# Fitting a minibinder to a helical face of Listeria ParB

The surface this binder covers is a helical face of the probable chromosome-partitioning protein ParB from Listeria, together with the loop that follows it. Hydrophobic and charged side chains lie close together there, and the 94-residue minibinder meets them mainly with three strands and their loops.

Target sequence: MTLPDEVQDMLRDGSLSVGHSRALLGLKVKKNILPLAKKTVNEGLTVRQLEKIVTDTNEFVSRETIKPKKVPAYIRESEDQLRSKFGTAVNIKRKDKKGKIEIEFLSDEDLNRILDILDIDLD

Starting binder: DDGYSIEIAFKYGILYIKDSDGNFAMLDVNDKEAYDLFSKYFKGPIYPNELPDKVVKLILKILKEEYKNNKDDKDLLKIIKKIEKYLEEEEKNQ

In silico complex, binder last:
């Protein structure tokens, strides 16, 4: 395992420490060593910050990508009717037996309008 | 084919993208407007259909600019093509 020549130059001129280099060698996808080394120098990242980035990058790479489930027709129809009723973006998020109805509002006035439609009395 | 199994994350100012075929891209986001916009929408890994189309289009623009500077990055090209296909299919369904 060797560092790219440009990263070795960063070590020689003191822009990166030995600790930074050790962290970069931990990347699973080696093409990313140079870009991350450049970010480290440009932003002055500590070894601890860089180690955290490397760990999270490797975890994202290794995690299985799960396809979104197909949305049943009644869910999509419900979203359309809710969007029509509230005049805003509405999404139904489902995970197994649980879910959320997300109603977007862009201002306090928009929120009050939505609450009025829901017949909610706020003194 | 059934899958727009593209997963997108934004953390540390880095845009992470992978697909179910093992293709992976990592890009530093330096543009402040893009940074602020992505910070608003990303609370964890997200699929393209969970983002407004305008955000997916901005991500595609950023990926294409990165590809111009790294034309031998095969993973990035494949990801770009899958996002283009996703957006084309969204247009057909309008």
């Amino acid at each position: 395992m060797t560092l790219p020549d440009e990263v070795q130059d960063m070590l020689r001129d003191g822009s990166l420490s030995v600790g930074h280099s050790r962290a970069l060698l931990g990347l699973k996808v080696k093409k990313n060593i140079l870009p991350l080394a450049k970010k480290t120098v440009n932003e002055g990242l500590t070894v601890r910050q860089l180690e955290k980035i490397v760990t999270d990058t490797n975890e994202f790479v290794s995690r299985e990508t799960i396809k979104p489930k197909k949305v049943p027709a009644y869910i999509r129809e419900s979203e359309d009717q809710l969007r029509s009723k509230f005049g805003t973006a509405v999404n139904i998020k489902r995970k197994d037996k649980k879910g959320k109805i997300e109603i977007e509002f862009l201002s306090d006035e928009d929120l009050n309008r939505i609450l009025d439609i829901l017949d909610i009395d706020l003194d | 084919d059934d899958g727009y199994s593209i997963e997108i994350a934004f953390k540390y100012g880095i845009l992470y993208i992978k697909d179910s075929d093992g293709n992976f891209a990592m890009l530093d986001v330096n543009d402040k407007e893009a940074y602020d916009l992505f910070s608003k929408y990303f609370k964890g890994p997200i699929y393209p259909n969970e983002l407004p189309d305008k955000v997916v289009k901005l991500i595609l623009k950023i990926l294409k600019e990165e590809y111009k500077n790294n034309k031998d990055d095969k993973d990035l090209l494949k990801i770009i093509k899958k996002i283009e296909k996703y957006l084309e299919e969204e247009e057909k369904n309008q």

Nothing here is measured in a lab: the structures are predicted, and each effect is judged by a computed interface score. Each mutant carries several binder swaps and is compared with the parent sequence, the best design up to that point.

## 1. What do Y12→V, I17→V and F24→Y do?

The mutant is inferior by the score, so the parent sequence stays. In a binder loop, V12 keeps the backbone hydrogen bond to target K39 but loses the tyrosine's packing on I53 and D56 and its hydrogen bond to D56. On strand 3, Y24 gains a hydrogen bond to target N32 but leaves T57, and the binder shifts. Position 17 only grazes the target, so lost packing is the likelier cause.

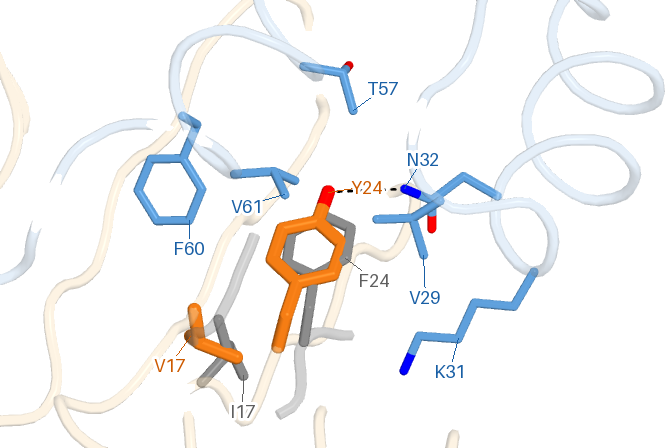
F24→Y and I17→V near target V29, K31, N32, T57, F60 and V61, with old side chains gray, new ones orange and target residues blue. The close-ups each come from a single predicted structure, whose polar contacts are dashed; a bond that most other predictions lack is treated as absent in the text.

## 2. How do I14→V, E50→R and D73→H fare?

They are predicted to impair binding sharply and are dropped. Binder V14 still touches target K39, but H73 loses the aspartate's salt bridge to target K31. The binder moves, and its F24 loses contact with target K31 and T57. A new salt bridge from binder R50 to target E79 apparently cannot compensate.

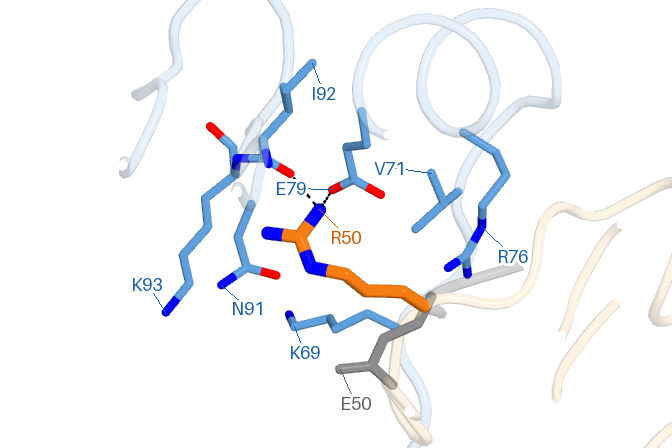
E50→R near target K69, R76 and E79, with the old binder laid onto the new pose.

## 3. What comes of K18→F and D28→E?

This mutant is expected to be a weaker binder and is set aside. On strand 2, K18 hydrogen-bonds to the backbone of target F60 and R63, whereas phenylalanine can only rest against them. Binder E28 preserves both the salt bridge to target K39 and the nearness to acidic E43, so suspicion falls more on position 18.

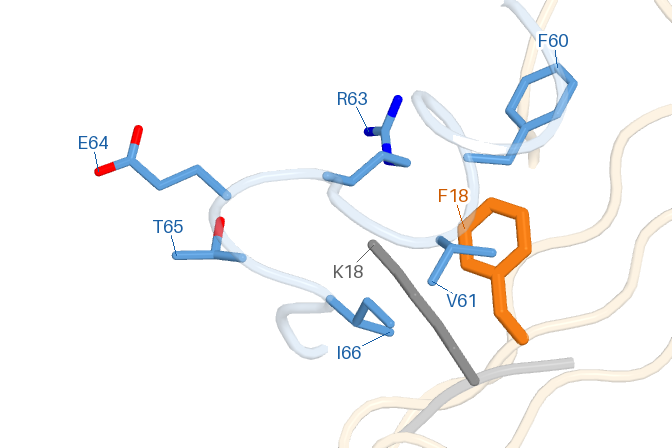
K18→F beside target F60, V61 and R63.

## 4. What about E7→A, D28→M and E50→T?

The score is about level, and the parent sequence stands. Binder A7 gives up a salt bridge to target R63, while T50 hardly reaches the target. On strand 3, M28 trades the salt bridge to target K39 for packing against P35, L36 and K39. The pose shifts, and gains and losses may cancel.

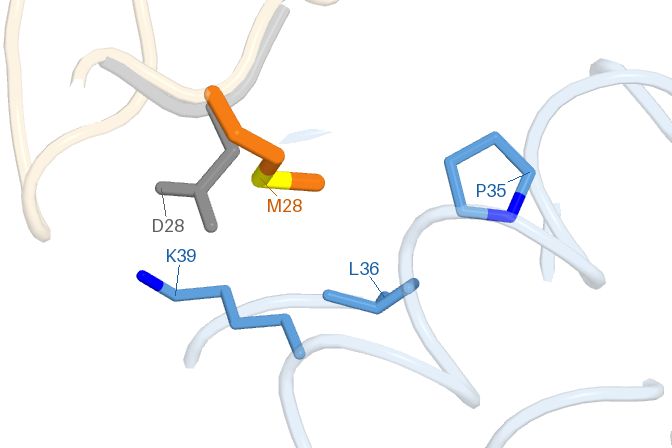
D28→M beside target P35, L36 and K39, with the old binder laid onto the new pose.

## 5. What do K11→A, K18→M and E50→R change?

Predicted binding is essentially unchanged, so none is kept. Binder A11 loses a salt bridge to target D56, and M18 replaces hydrogen bonds with packing on target F60 and R63. In the shifted pose, binder R50 again pairs with target E79. Either the lost polar contacts are dispensable or the new ones offset them.

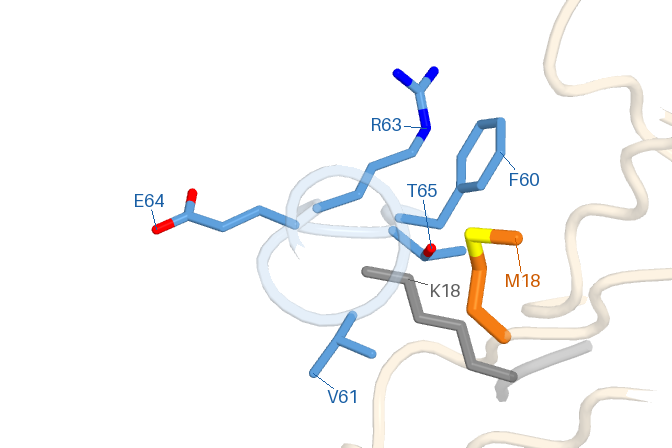
K18→M beside target F60, V61 and R63.

## 6. How do D1→S, Y12→F and Y16→W compare?

The mutant is superior by the score and becomes the parent sequence. Binder F12 loses the hydrogen bond to target D56 but packs against K52 as well as I53 and D56. On strand 2, W16 retains the tyrosine's hydrogen bond to target T57 and its packing on T57 and F60, and also covers D56. Position 1 makes no lasting contact, so broader aromatic coverage of the helix plausibly explains the gain.

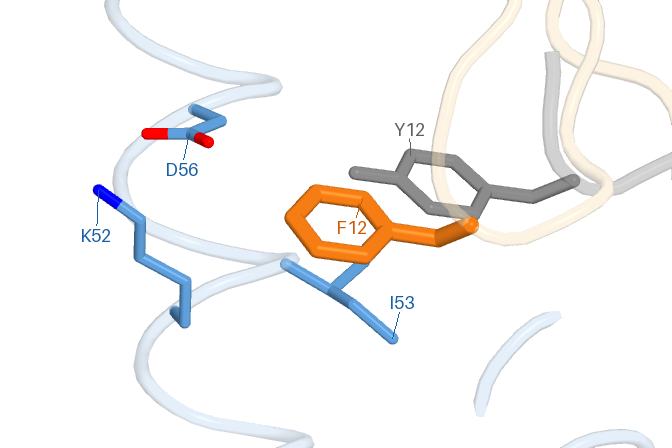
Y12→F beside target K52, I53 and D56.

## 7. What follows from I17→F, M26→Q and E90→A?

A weaker binder is expected, and the swaps are discarded. On strand 3, M26 lies against target N32 and L36; glutamine hydrogen-bonds to N32 but loses L36. Binder F17 only brushes the target and A90 is away from it. The lost hydrophobic contact may matter, as may crowding within the binder.

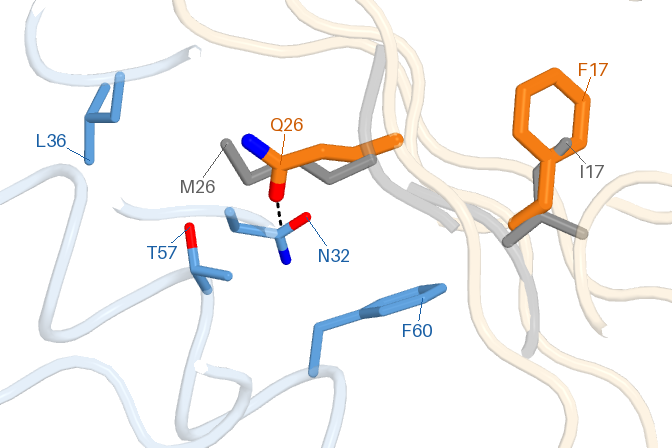
M26→Q and I17→F near target N32, L36, T57 and F60.

## 8. What is the effect of E7→W, K18→I and Q94→Y?

They are predicted to impair binding and are not retained. Binder W7 leaves target F60 and R63 for K67 as the pose shifts. Binder I18 packs on target F60 and V61 but cannot make the lysine's hydrogen bonds to F60, R63 and T65. With position 94 off the interface, the two strand swaps are the likelier culprits.

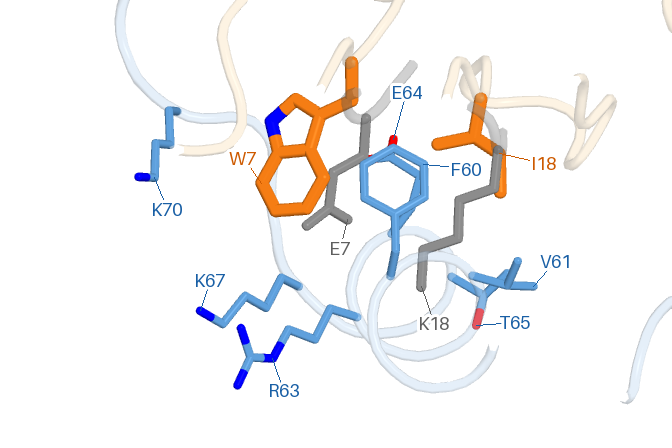
K18→I and E7→W near target F60, V61, R63, T65 and K67.

## 9. How do A9→V and F12→R perform?

The result is far inferior by the score, leaving the parent sequence in place. Binder V9 touches target F60 just as alanine does. Binder R12 forms a salt bridge with target D56 and still meets I53, but loses the ring's packing on K52 and D56. Charge pairing seems a poor substitute for a ring here, though valine may share the blame.

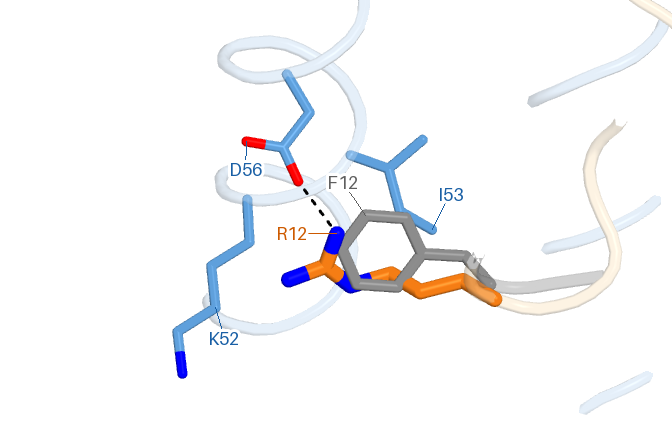
F12→R beside target K52, I53 and D56, with the old binder laid onto the new pose.

## 10. What happens with L51→E and Q94→R?

The mutant is expected to be a weaker binder and is passed over. Binder L51 only skims target K95, and neither new residue makes a lasting contact. Elsewhere, binder F24 loses its backbone hydrogen bond to target K31, but the contacts do not explain how the swaps cause this.

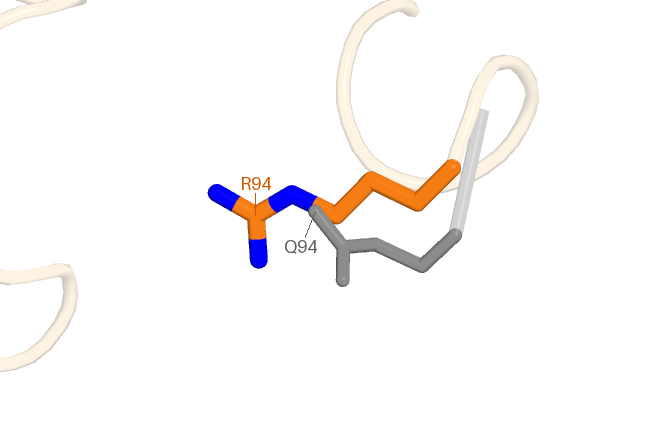
Q94→R, with the old binder laid onto the new pose and no target residue close enough to draw.

## 11. What do I14→F, D19→F and L51→Y bring?

They are predicted to impair binding severely and are dropped. The model cannot place this mutant reliably, so its contacts are unknown. In the parent sequence, I14 on strand 2 rests against target K39, while D19 and L51 are marginal. Three added rings could disturb either the interface or the fold.

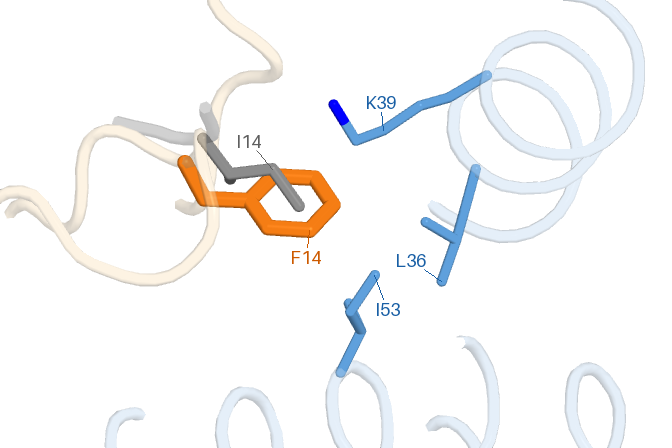
I14→F near target L36, K39 and I53, with the mutant laid onto the parent sequence's pose.

## 12. What comes of S5→L and D28→F?

This mutant is expected to be a stronger binder and becomes the parent sequence. On strand 1, L5 loses the serine's hydrogen bond to the backbone of target I66 but stays against K67. Binder F28 gives up the salt bridge to target K39, removes a negative charge near E43, and covers P35, L36 and K39. As mutant 4 hints, this patch seems to accept hydrophobic bulk, though L5 may contribute too.

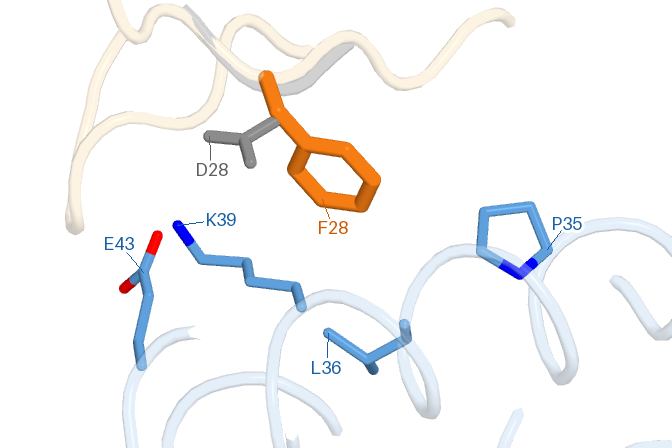
D28→F beside target P35, L36, K39 and E43.

## 13. How do E7→K and Y35→A fare?

The pair is far inferior by the score and is not kept. No trustworthy pose emerges. Lysine removes the acidic partner of target R63, while binder Y35, in helix 1, has no lasting target contact to lose. Removing that ring might destabilize the binder itself.

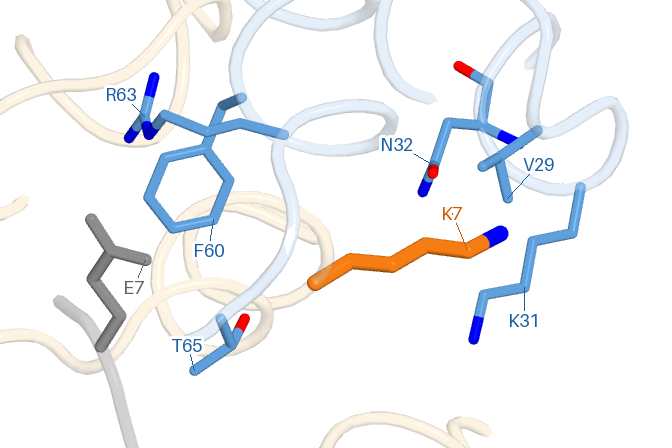
E7→K near target F60, R63 and T65, with the mutant laid onto the parent sequence's pose.

## 14. What about E7→K, A9→D and L76→T?

Together they are predicted to improve binding, making this the parent sequence. Binder K7 stays on target F60 without the R63 salt bridge, D9 leaves F60 and sits near the like-charged D56, and T76 grazes target K31. These contacts do not explain the gain.

The pose also shifts: binder L5 moves onto target F60 and R63, and binder F12 reaches target L45, while binder K11 loses its salt bridge to target D56. That repacking may be the benefit. The result also suggests that E7→K alone does not account for mutant 13.

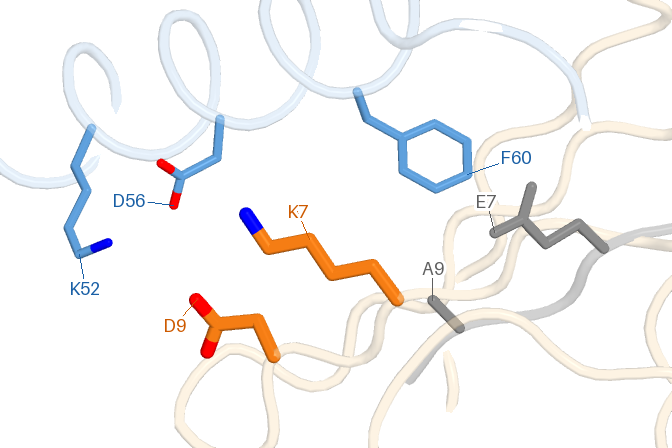
E7→K and A9→D near target K52, D56 and F60, with the old binder laid onto the new pose.

## 15. What do I6→T, K7→N and F12→P do?

A much weaker binder is expected, with no dependable pose, so the parent sequence stays. Binder I6 and K7 lie by target F60, and binder F12 covers target L45, Q49 and I53. Proline removes that ring and constrains the loop, a plausible cause alongside the two strand swaps.

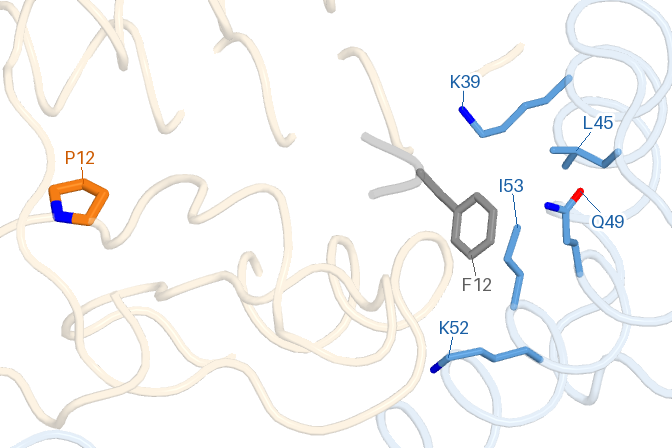
F12→P near target K39, L45, Q49 and I53, with the mutant laid onto the parent sequence's pose.

## 16. How do Y4→W, K7→M and I14→F compare?

They are far inferior by the score and are discarded. Binder W4 makes no lasting contact, and M7 adds packing on target R63. Binder F14 keeps target K39 but exchanges I53 for L36. The pose shifts, taking binder L5 off target F60 and R63. A ring at 14 may fit this space poorly.

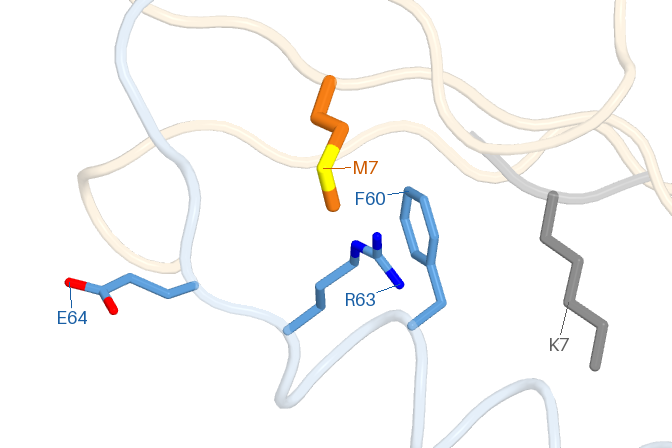
K7→M beside target F60, R63 and E64, with the old binder laid onto the new pose.

## 17. What follows from I17→V, F28→D and N69→K?

Predicted binding is greatly impaired, and none is carried forward. Binder D28 regains the salt bridge to target K39, but also the unfavorable neighbor E43, and abandons P35 and L36 as the pose shifts. Positions 17 and 69 have little or no target contact, which supports a preference for the ring at 28.

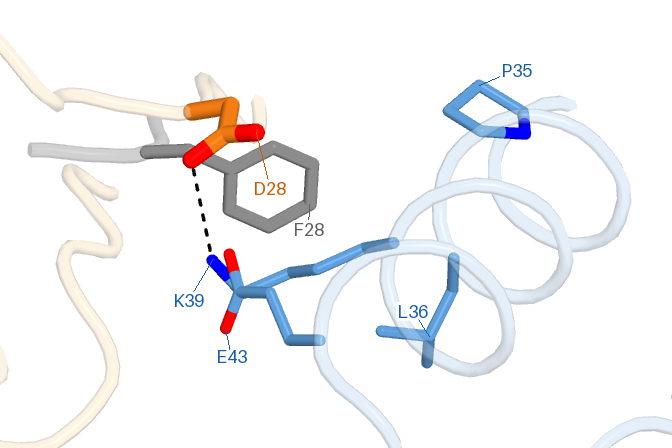
F28→D beside target P35, L36, K39 and E43.

## 18. What happens with W16→F, A25→K and D75→S?

The mutant is expected to be a far weaker binder and is set aside. Binder F16 still meets target T57 and F60, but lacks the tryptophan's hydrogen bond to T57 and its reach to D56. Positions 25 and 75 at most skim target K31. The pose shifts, and the smaller ring, with no hydrogen-bond donor, is a reasonable suspect.

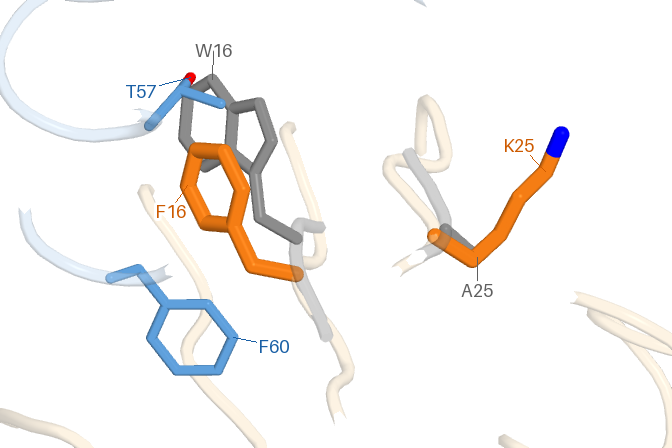
W16→F and A25→K near target T57 and F60, with the old binder laid onto the new pose.

## 19. What is the effect of K7→Y, F24→D and F28→R?

The mutant is far inferior by the score, has no reliable pose, and is dropped. In the parent sequence, K7 touches target F60, F24 sits against target V29, T57, F60 and V61, and F28 covers target P35, L36 and K39. Putting charges on both largely hydrophobic patches probably does much of the damage.

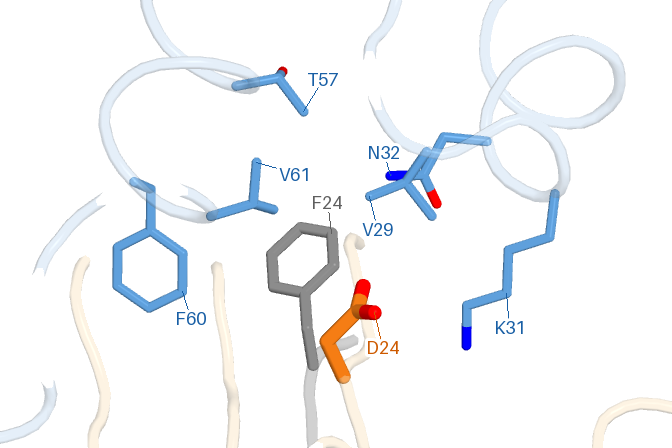
F24→D near target V29, K31, N32, T57, F60 and V61.

## The resulting design

Mutant 14 is the best overall, far superior to the start by the score and with a confidently predicted interface. It carries D1→S, S5→L, E7→K, A9→D, Y12→F, Y16→W, D28→F and L76→T.

Final sequence: SDGYLIKIDFKFGILWIKDSDGNFAMLFVNDKEAYDLFSKYFKGPIYPNELPDKVVKLILKILKEEYKNNKDDKDTLKIIKKIEKYLEEEEKNQ

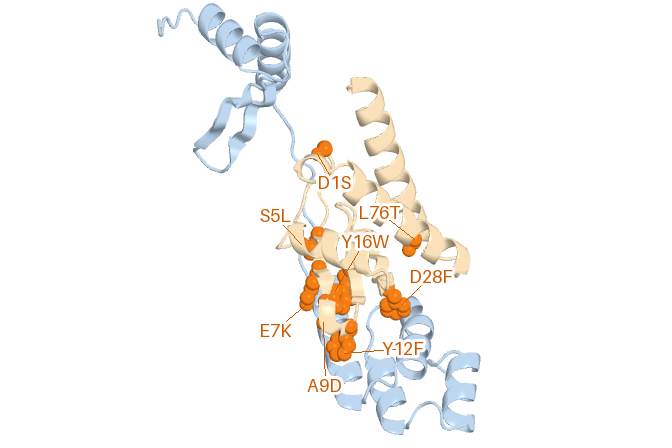
The whole final complex, with the target pale blue, the binder pale orange and side chains that differ from the start as orange spheres.

## What this target wants

No swap is tested alone, so these preferences are inferences. The predictions favor aromatic binder side chains spread across the helical face: F12 on target L45, Q49 and I53; W16 on target D56, T57 and F60, with a hydrogen bond to T57; F24 on target V29, T57, F60 and V61; and F28 on target P35, L36 and K39.

Aliphatic binder residues complete the packing, with L5 on target F60, R63 and I66, I14 on target K39 and I53, and M26 on target N32. At the edges, binder K18 hydrogen-bonds to the target backbone, though methionine may be tolerated, and binder D73 pairs with target K31.

The predictions disfavor charges at binder positions 12, 24 and 28, valine or proline at 12, valine or phenylalanine at 14, and phenylalanine at 16. Above all, they discourage giving up aromatic packing to gain a salt bridge.